Q: The target is the Sporulation initiation factor Spo0A C-terminal domain-containing protein: MYDVRHVLRKAGLRSTYSGYNYLASAVALVLKDQEFYMKNVTSNLYRVVGEQYGVSNMCVEAAIRTMINSYWNQNSNKILSPLLGYPVFDKPTASEFISMLADYIQDHSSR

The starting binder is a nanobody, numbered sequentially along its chain: EVQLVESGGGLVQAGGSLRLSCVASGIQLSKNITAWYRQPPGNERDWVATIWGEYTLAADSVKGRFTVSRDNAKNTLYLQMNSLEPEDTATYYCWDYQARIWGQGTLVTVSS

Folding the sequences together gives this model.
């Protein structure tokens, strides 16, 4: 089984971002129940992550988005596209990024 | 049933060439995004090259040496590997992004 934090490091994300732990938790939750959490990321996914850390769902989303902005400004798709094996032309949204990482873990764990 | 079957692996000397094949059944490769991955001994599986439509993308480590291609009539994905190095030693897998299925793999060993 692929460890979520291992995949985040492989993607080039830094554990020093406050959004790093939120992202790791979000990806882990999606792996447990993708349909429920991706159906309404604000009220289902970010709320549950926020409860784990004592912060609002809006704080969770903002921290993840800020981390993705920094990641994309520094790397663009130089690390993400080679990791995923397909071109990522535009900066992903927070929900897209979470989904991409969850799919990657799922696909590489099923072999 | 969807199936991907790799072949063409074997032992080759450094500097040599080898062509891998991946025959698909139950899907049409011409309509899908498909890729080659490789897993070096004791390491994680790494992306090698992807083909979709008329476009290809290859990892920097193999760019200029490896070429992915497709024969739509034979429903077969190819990986042409030139200027092989010992670091290219790995089990090579094909992957279909739509069917989300791996082949069983074919071993390539590059001797120095």
């Amino acid at each position: 089984m692929y460890d979520v934090r291992h995949v985040l490091r492989k993607a080039g994300l830094r554990s020093t971002y406050s959004g790093y732990n939120y992202l790791a938790s979000a990806v882990a939750l999606v792996l447990k129940d993708q349909e429920f959490y991706m159906k309404n990321v604000t009220s289902n996914l970010y709320r549950v992550v926020g409860e784990q850390y004592g912060v609002s769902n809006m704080c969770v989303e903002a921290a993840i988005r800020t981390m993705i902005n920094s990641y994309w400004n520094q790397n663009s798709n130089k690390i993400l596209s080679p990791l995923l094996g397909y071109p990522v032309f535009d900066k992903p949204t927070a929900s897209e990024f979470i989904s991409m990482l969850a799919d990657y873990i799922q696909d590489h764990s099923s072999r | 049933e969807v199936q991907l079957v790799e072949s063409g692996g074997g032992l080759v000397q450094a500097g040599g060439s080898l062509r891998l094949s991946c025959v698909a059944s139950g899907i049409q490769l011409s309509k899908n995004i498909t890729a080659w991955y490789r897993q070096p001994p004791g390491n994680e599986r790494d992306w090698v090259a992807t083909i979709w439509g008329e476009y290809t993308l290859a990892a920097d480590s193999v760019k200029g040496r490896f070429t992915v291609s497709r024969d739509n009539a034979k429903n077969t994905l190819y990986l042409q590997m030139n200027s092989l190095e010992p670091e290219d030693t790995a089990t090579y897998y094909c992957w279909d992004y739509q069917a989300r299925i791996w082949g069983q793999g074919t071993l390539v060993t590059v001797s120095s």

A: Every structure and binding outcome discussed here is computed rather than measured.

Q: The binder's R100, in CDR3, forms salt bridges with target D103 and D107 and a hydrogen bond with Q106. Could R100L give a tighter hold?

A: No, the predicted hold is far looser, and no reliable pose emerges. Leucine has neither charge nor side-chain hydrogen-bond donors, so it probably cannot satisfy this acidic patch.

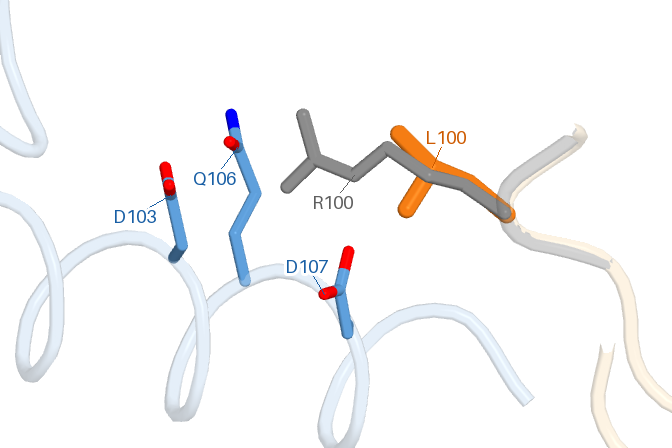
R100L near target D103, Q106 and D107, with the old side chain gray, the new one orange and target residues blue. Dashes in these pictures mark polar contacts in a single prediction; the text counts only contacts that most of the models share.

Q: In CDR2, L57 only grazes target Y86 and P87. How does L57R rate?

A: Most likely very harmful, with no dependable binding mode predicted. A charged group may be poorly tolerated beside these two largely nonpolar rings.

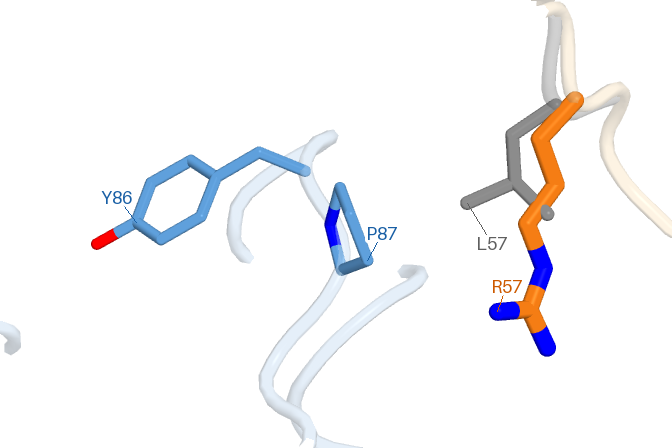
L57R beside target Y86 and P87.

Q: How does R100Y affect recognition, given the arginine's bonds to target D103, Q106 and D107?

A: Predicted recognition suffers greatly, and the binder's placement becomes uncertain. Tyrosine can donate a hydrogen bond, but that apparently cannot replace two salt bridges.

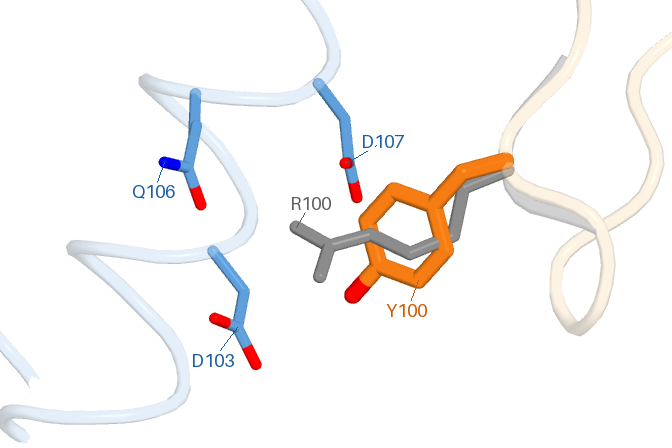
R100Y with target D103, Q106 and D107.

Q: W52 in CDR2 rests against target P87. Is binding enhanced by W52V?

A: Yes, predicted binding is enhanced, and this variant becomes the baseline. V52 has no steady target contact here, and binder W47 loses its hydrogen bond to the backbone of target G85, so the contacts don't explain the gain.

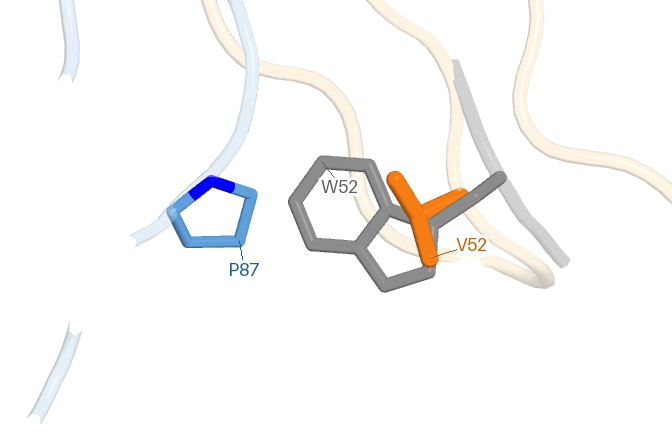
W52V next to target P87.

Q: Y97 in CDR3 hydrogen-bonds to the backbone of target L84 and G85 and lies against G85 and Y86, while binder R100 engages target D103, Q106 and D107. Could Y97N with R100M tighten the hold?

A: No, the modelled hold is much looser, without a trustworthy pose. Losing the arginine's charge may be enough to explain that, but the two edits' effects cannot be separated.

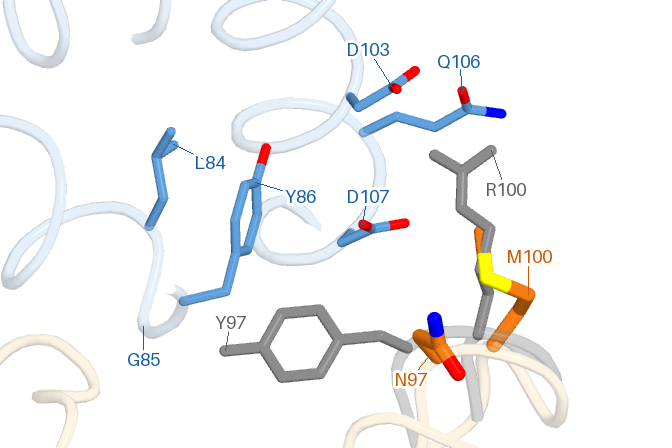
Y97N and R100M with target L84, G85, Y86, D103, Q106 and D107.

Q: In the baseline, L57 now sits against target Y86 and P87. How would you rate L57M?

A: Beneficial, the predictions suggest, so it joins W52V in the baseline. M57 keeps both contacts and also reaches target S81, while binder T50 and W102 gain packing against target G85 and R111, respectively. Methionine's flexible, unbranched chain probably follows this surface better.

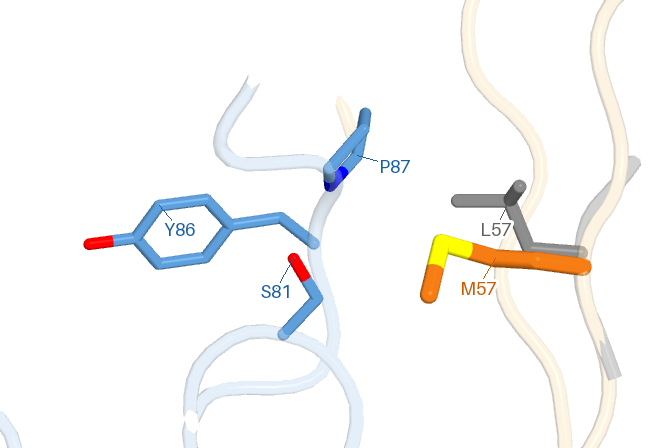
L57M among target S81, Y86 and P87.

Q: Y97 touches target L84, G85 and Y86, hydrogen-bonding to the backbone of the first two. What does Y97I do to recognition?

A: Recognition is predicted to suffer. I97 touches only Y86, and binder R45 stops packing against target R111. The lost hydrogen bonds or isoleucine's branched shape could be responsible, but this variant cannot tell us which.

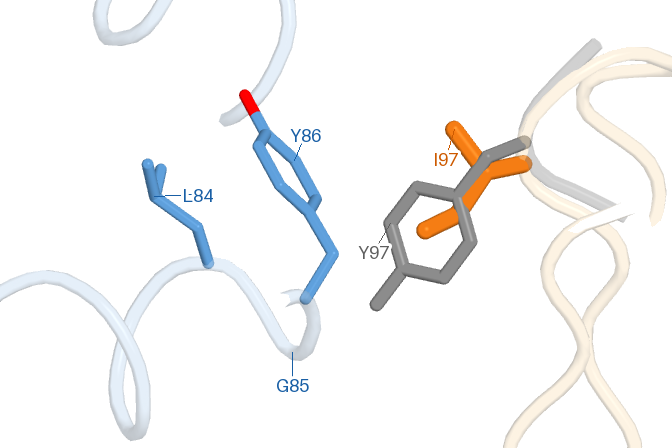
Y97I beside target L84, G85 and Y86.

Q: Q28 in CDR1 has no lasting contact with the target. Does Q28T enhance binding?

A: No, predicted binding is essentially unaltered, and the edit is not kept. T28 also stays clear of the target, which probably explains the indifference, although binder W102 loses its contact with target R111.

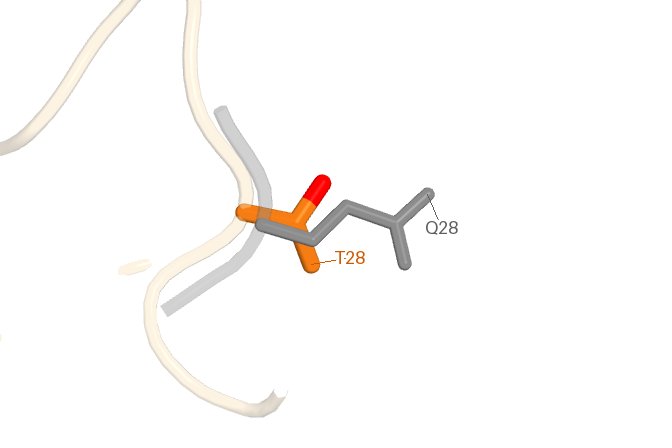
Q28T, with no target residue near enough to draw.

Q: Could R100H tighten the hold where arginine pairs with target D103 and D107 and bonds to Q106?

A: No, a looser hold is expected. H100 touches and hydrogen-bonds to D107 alone, and binder E44 loses contact with target Y2. Shorter and mostly uncharged, histidine seems to do only part of arginine's job.

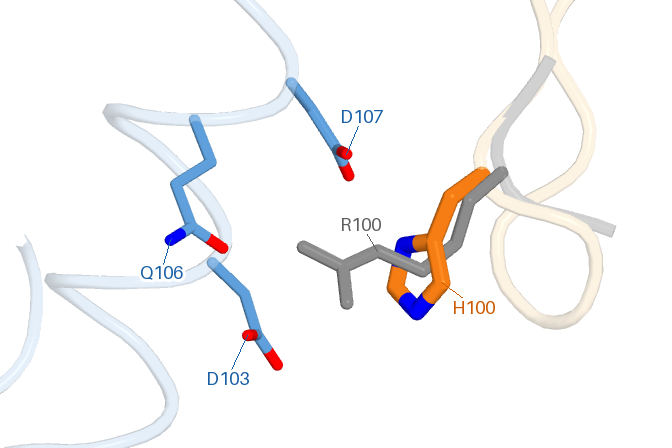
R100H near target D103, Q106 and D107.

Q: M57 lies against target S81, Y86 and P87. How does M57V rate?

A: Very harmful, most likely, as the prediction settles on no convincing pose. Valine is short and branches next to the backbone, so it probably cannot span the surface methionine covers.

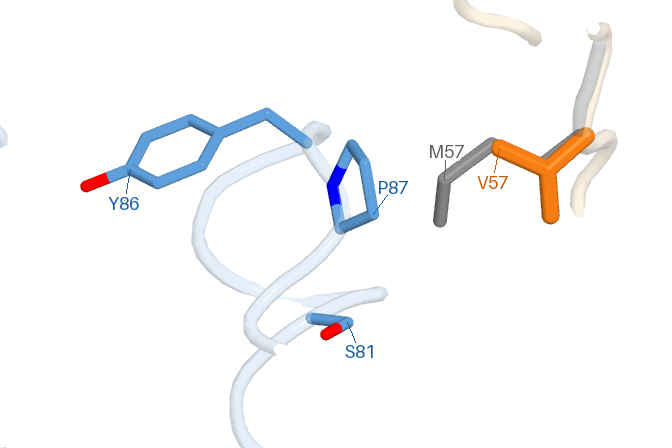
M57V with target S81, Y86 and P87.

Q: In CDR3, W95 leans on target D107, and Y97 engages target L84, G85 and Y86. How do W95S and Y97S together affect recognition?

A: Computed recognition suffers badly, leaving no well-defined complex. Swapping two aromatic side chains for serines may strip away packing or unsettle CDR3, though neither edit can be blamed individually.

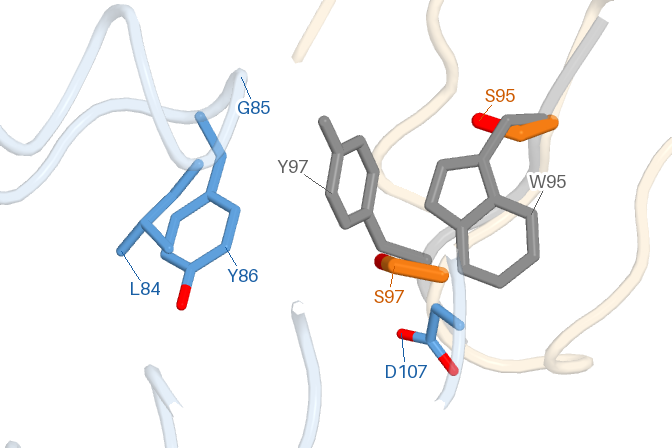
W95S and Y97S with target L84, G85, Y86 and D107.

Q: Is binding enhanced by R100E, which replaces the partner of target D103, Q106 and D107?

A: No, predicted binding is sharply diminished, and no credible pose remains. Glutamate brings a negative charge toward two aspartates, probably turning attraction into repulsion.

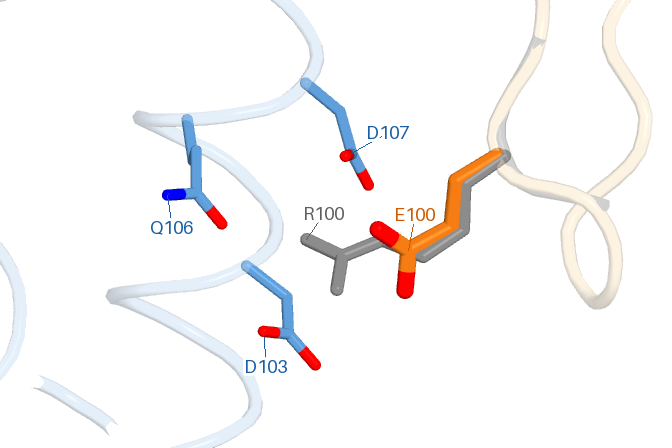
R100E beside target D103, Q106 and D107.

Q: T50 in CDR2 touches target G85 and hydrogen-bonds to its backbone. Could T50A give a tighter hold?

A: No, the predicted hold is far looser, with the binder's position unresolved. Alanine lacks threonine's hydroxyl and some of its bulk, both of which plausibly suit the accessible backbone of a glycine.

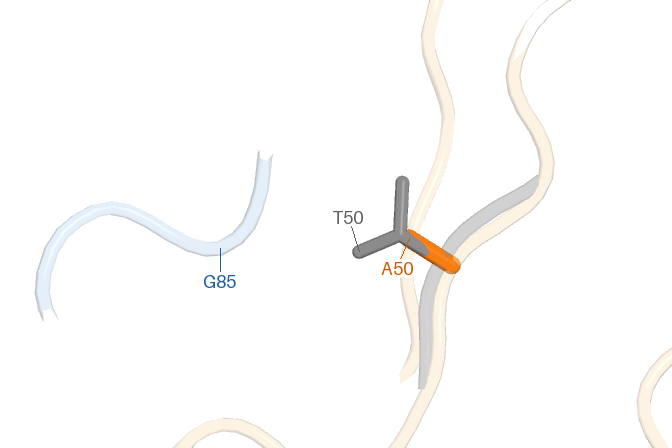
T50A next to target G85.

Q: Rate M57I, again replacing the methionine against target S81, Y86 and P87.

A: Very harmful to predicted binding. I57 keeps no steady target contact, and binder T50 and Y55 lose their packing against target G85 and P87. A new salt bridge from binder D46 to target K10 does not compensate. As with valine, branching near the backbone seems a poor fit.

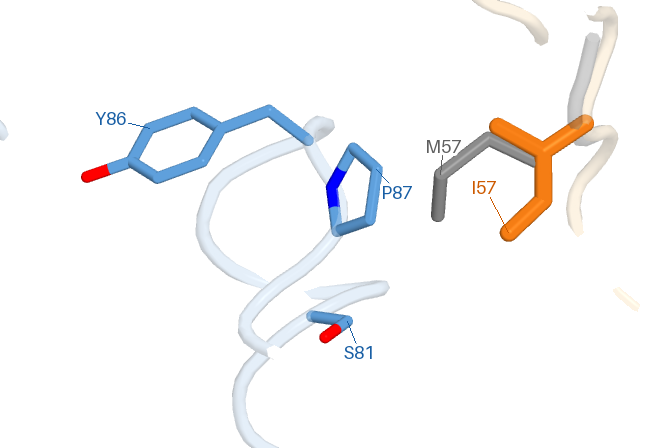
M57I near target S81, Y86 and P87.

Q: What about M57W, at that same contact with target S81, Y86 and P87? How does recognition respond?

A: Modelled recognition suffers greatly. W57 keeps Y86 and P87 but trades target S81 for G85, and binder R100 loses its hydrogen bond to target Q106. The bulky ring may nudge the binder out of position.

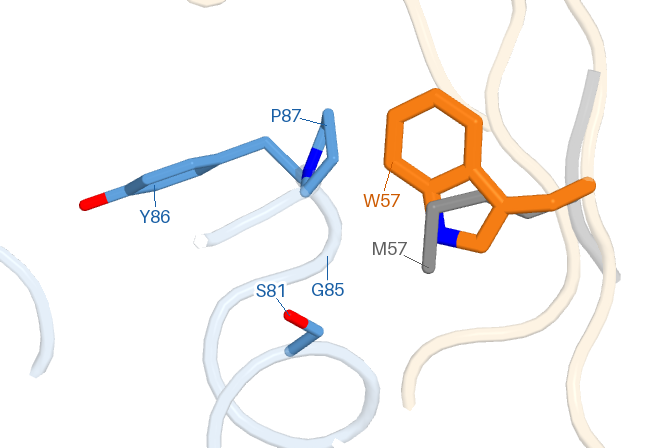
M57W among target S81, G85, Y86 and P87.

Q: Does R100N enhance binding, compared with the arginine bonded to target D103, Q106 and D107?

A: No, binding is expected to be greatly diminished, and no pose is reliable. Asparagine is polar, but probably too short, and without the charge, to bridge the aspartates.

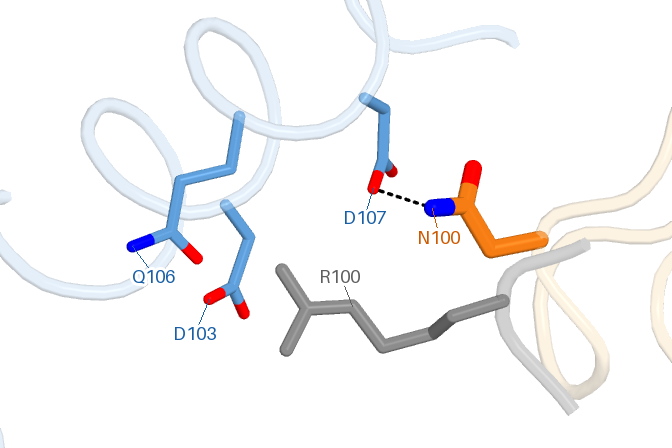
R100N with target D103, Q106 and D107.

Q: Could Y97H tighten the hold where tyrosine bonds to the backbone of target L84 and G85 and touches Y86?

A: No, the predicted hold stays similar, and the baseline stands. H97 retains only the Y86 contact. Tyrosine's hydrogen bonds therefore look dispensable, which suggests that isoleucine's trouble lies more in its shape or lack of polarity.

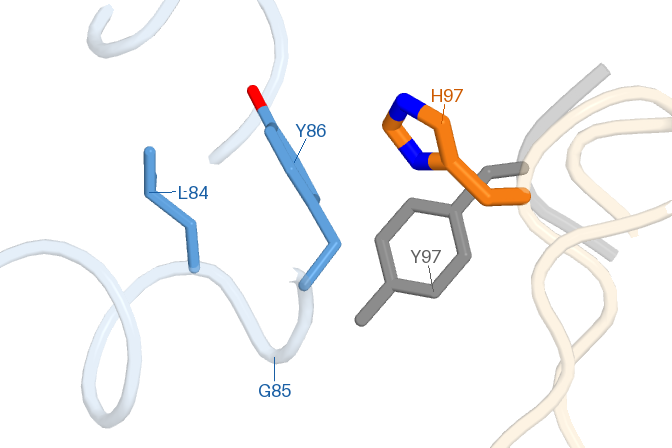
Y97H beside target L84, G85 and Y86.

Q: E54 in CDR2 has no steady target contact, while Y97 meets target L84, G85 and Y86. Is binding enhanced by E54S with Y97K?

A: Yes, predicted binding is enhanced, and both edits enter the baseline. S54 makes no steady contact, K97 touches only Y86, and binder W95 loses its packing against target D107. Lysine's long stem may suit the Y86 ring, and the more positive overall charge may help. Still, the contacts don't account for the gain, and neither edit can take sole credit.

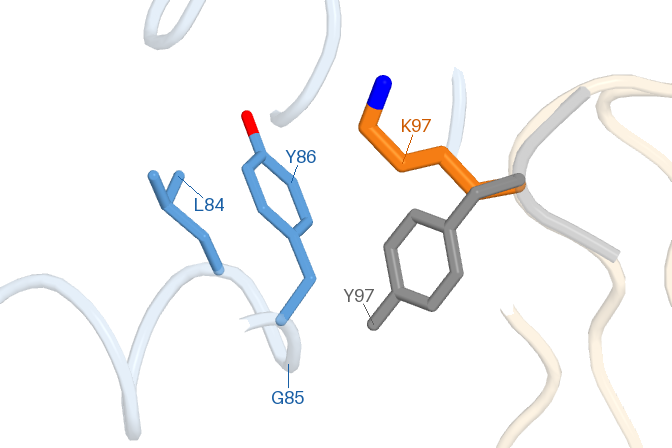
Y97K near target L84, G85 and Y86.

Q: Which design comes out best overall?

A: The one carrying W52V, E54S, L57M and Y97K, which has a confidently modelled interface and is predicted to bind far better than the start: EVQLVESGGGLVQAGGSLRLSCVASGIQLSKNITAWYRQPPGNERDWVATIVGSYTMAADSVKGRFTVSRDNAKNTLYLQMNSLEPEDTATYYCWDKQARIWGQGTLVTVSS

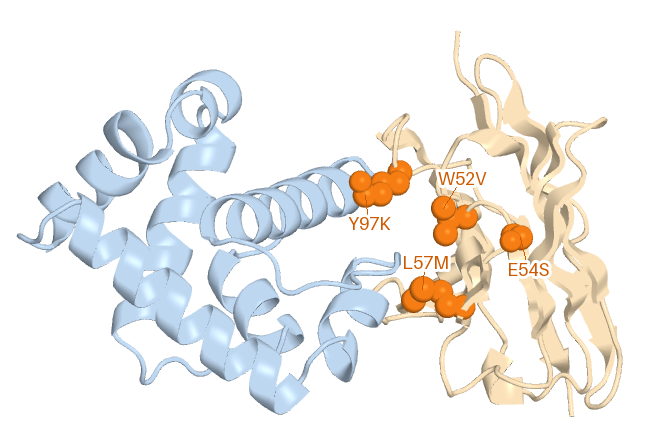
The final complex, with the target pale blue, the binder pale orange and the side chains that differ from the start as orange spheres.

Q: What does this target want from a binder?

A: The predictions favor two main anchors. One is arginine at binder position 100, facing D103, Q106 and D107 on a target helix. The other is a close fit around the target's G85 to P87 loop, with binder T50 hydrogen-bonding to the backbone and a flexible M57 spanning target S81, Y86 and P87.

Around that loop in the final model, binder I33 and K97 touch target Y86, while binder V52 and Y55 touch target P87. Valine is preferred to tryptophan at 52. Position 97 accepts tyrosine, histidine or, alongside E54S, lysine, all of which combine a packing surface with a polar group.

The framework also makes contacts, though no variant tests them. Binder Y37 meets target L84 and H108, binder E44 meets target H6 and K10, binder W47 meets target P82 and G85, and binder W102 meets target D107, H108 and R111.

The predictions argue against replacing the binder's R100, against alanine at 50, and against arginine, valine, isoleucine or tryptophan at 57. They also disfavor isoleucine at 97 and serines at 95 and 97 together.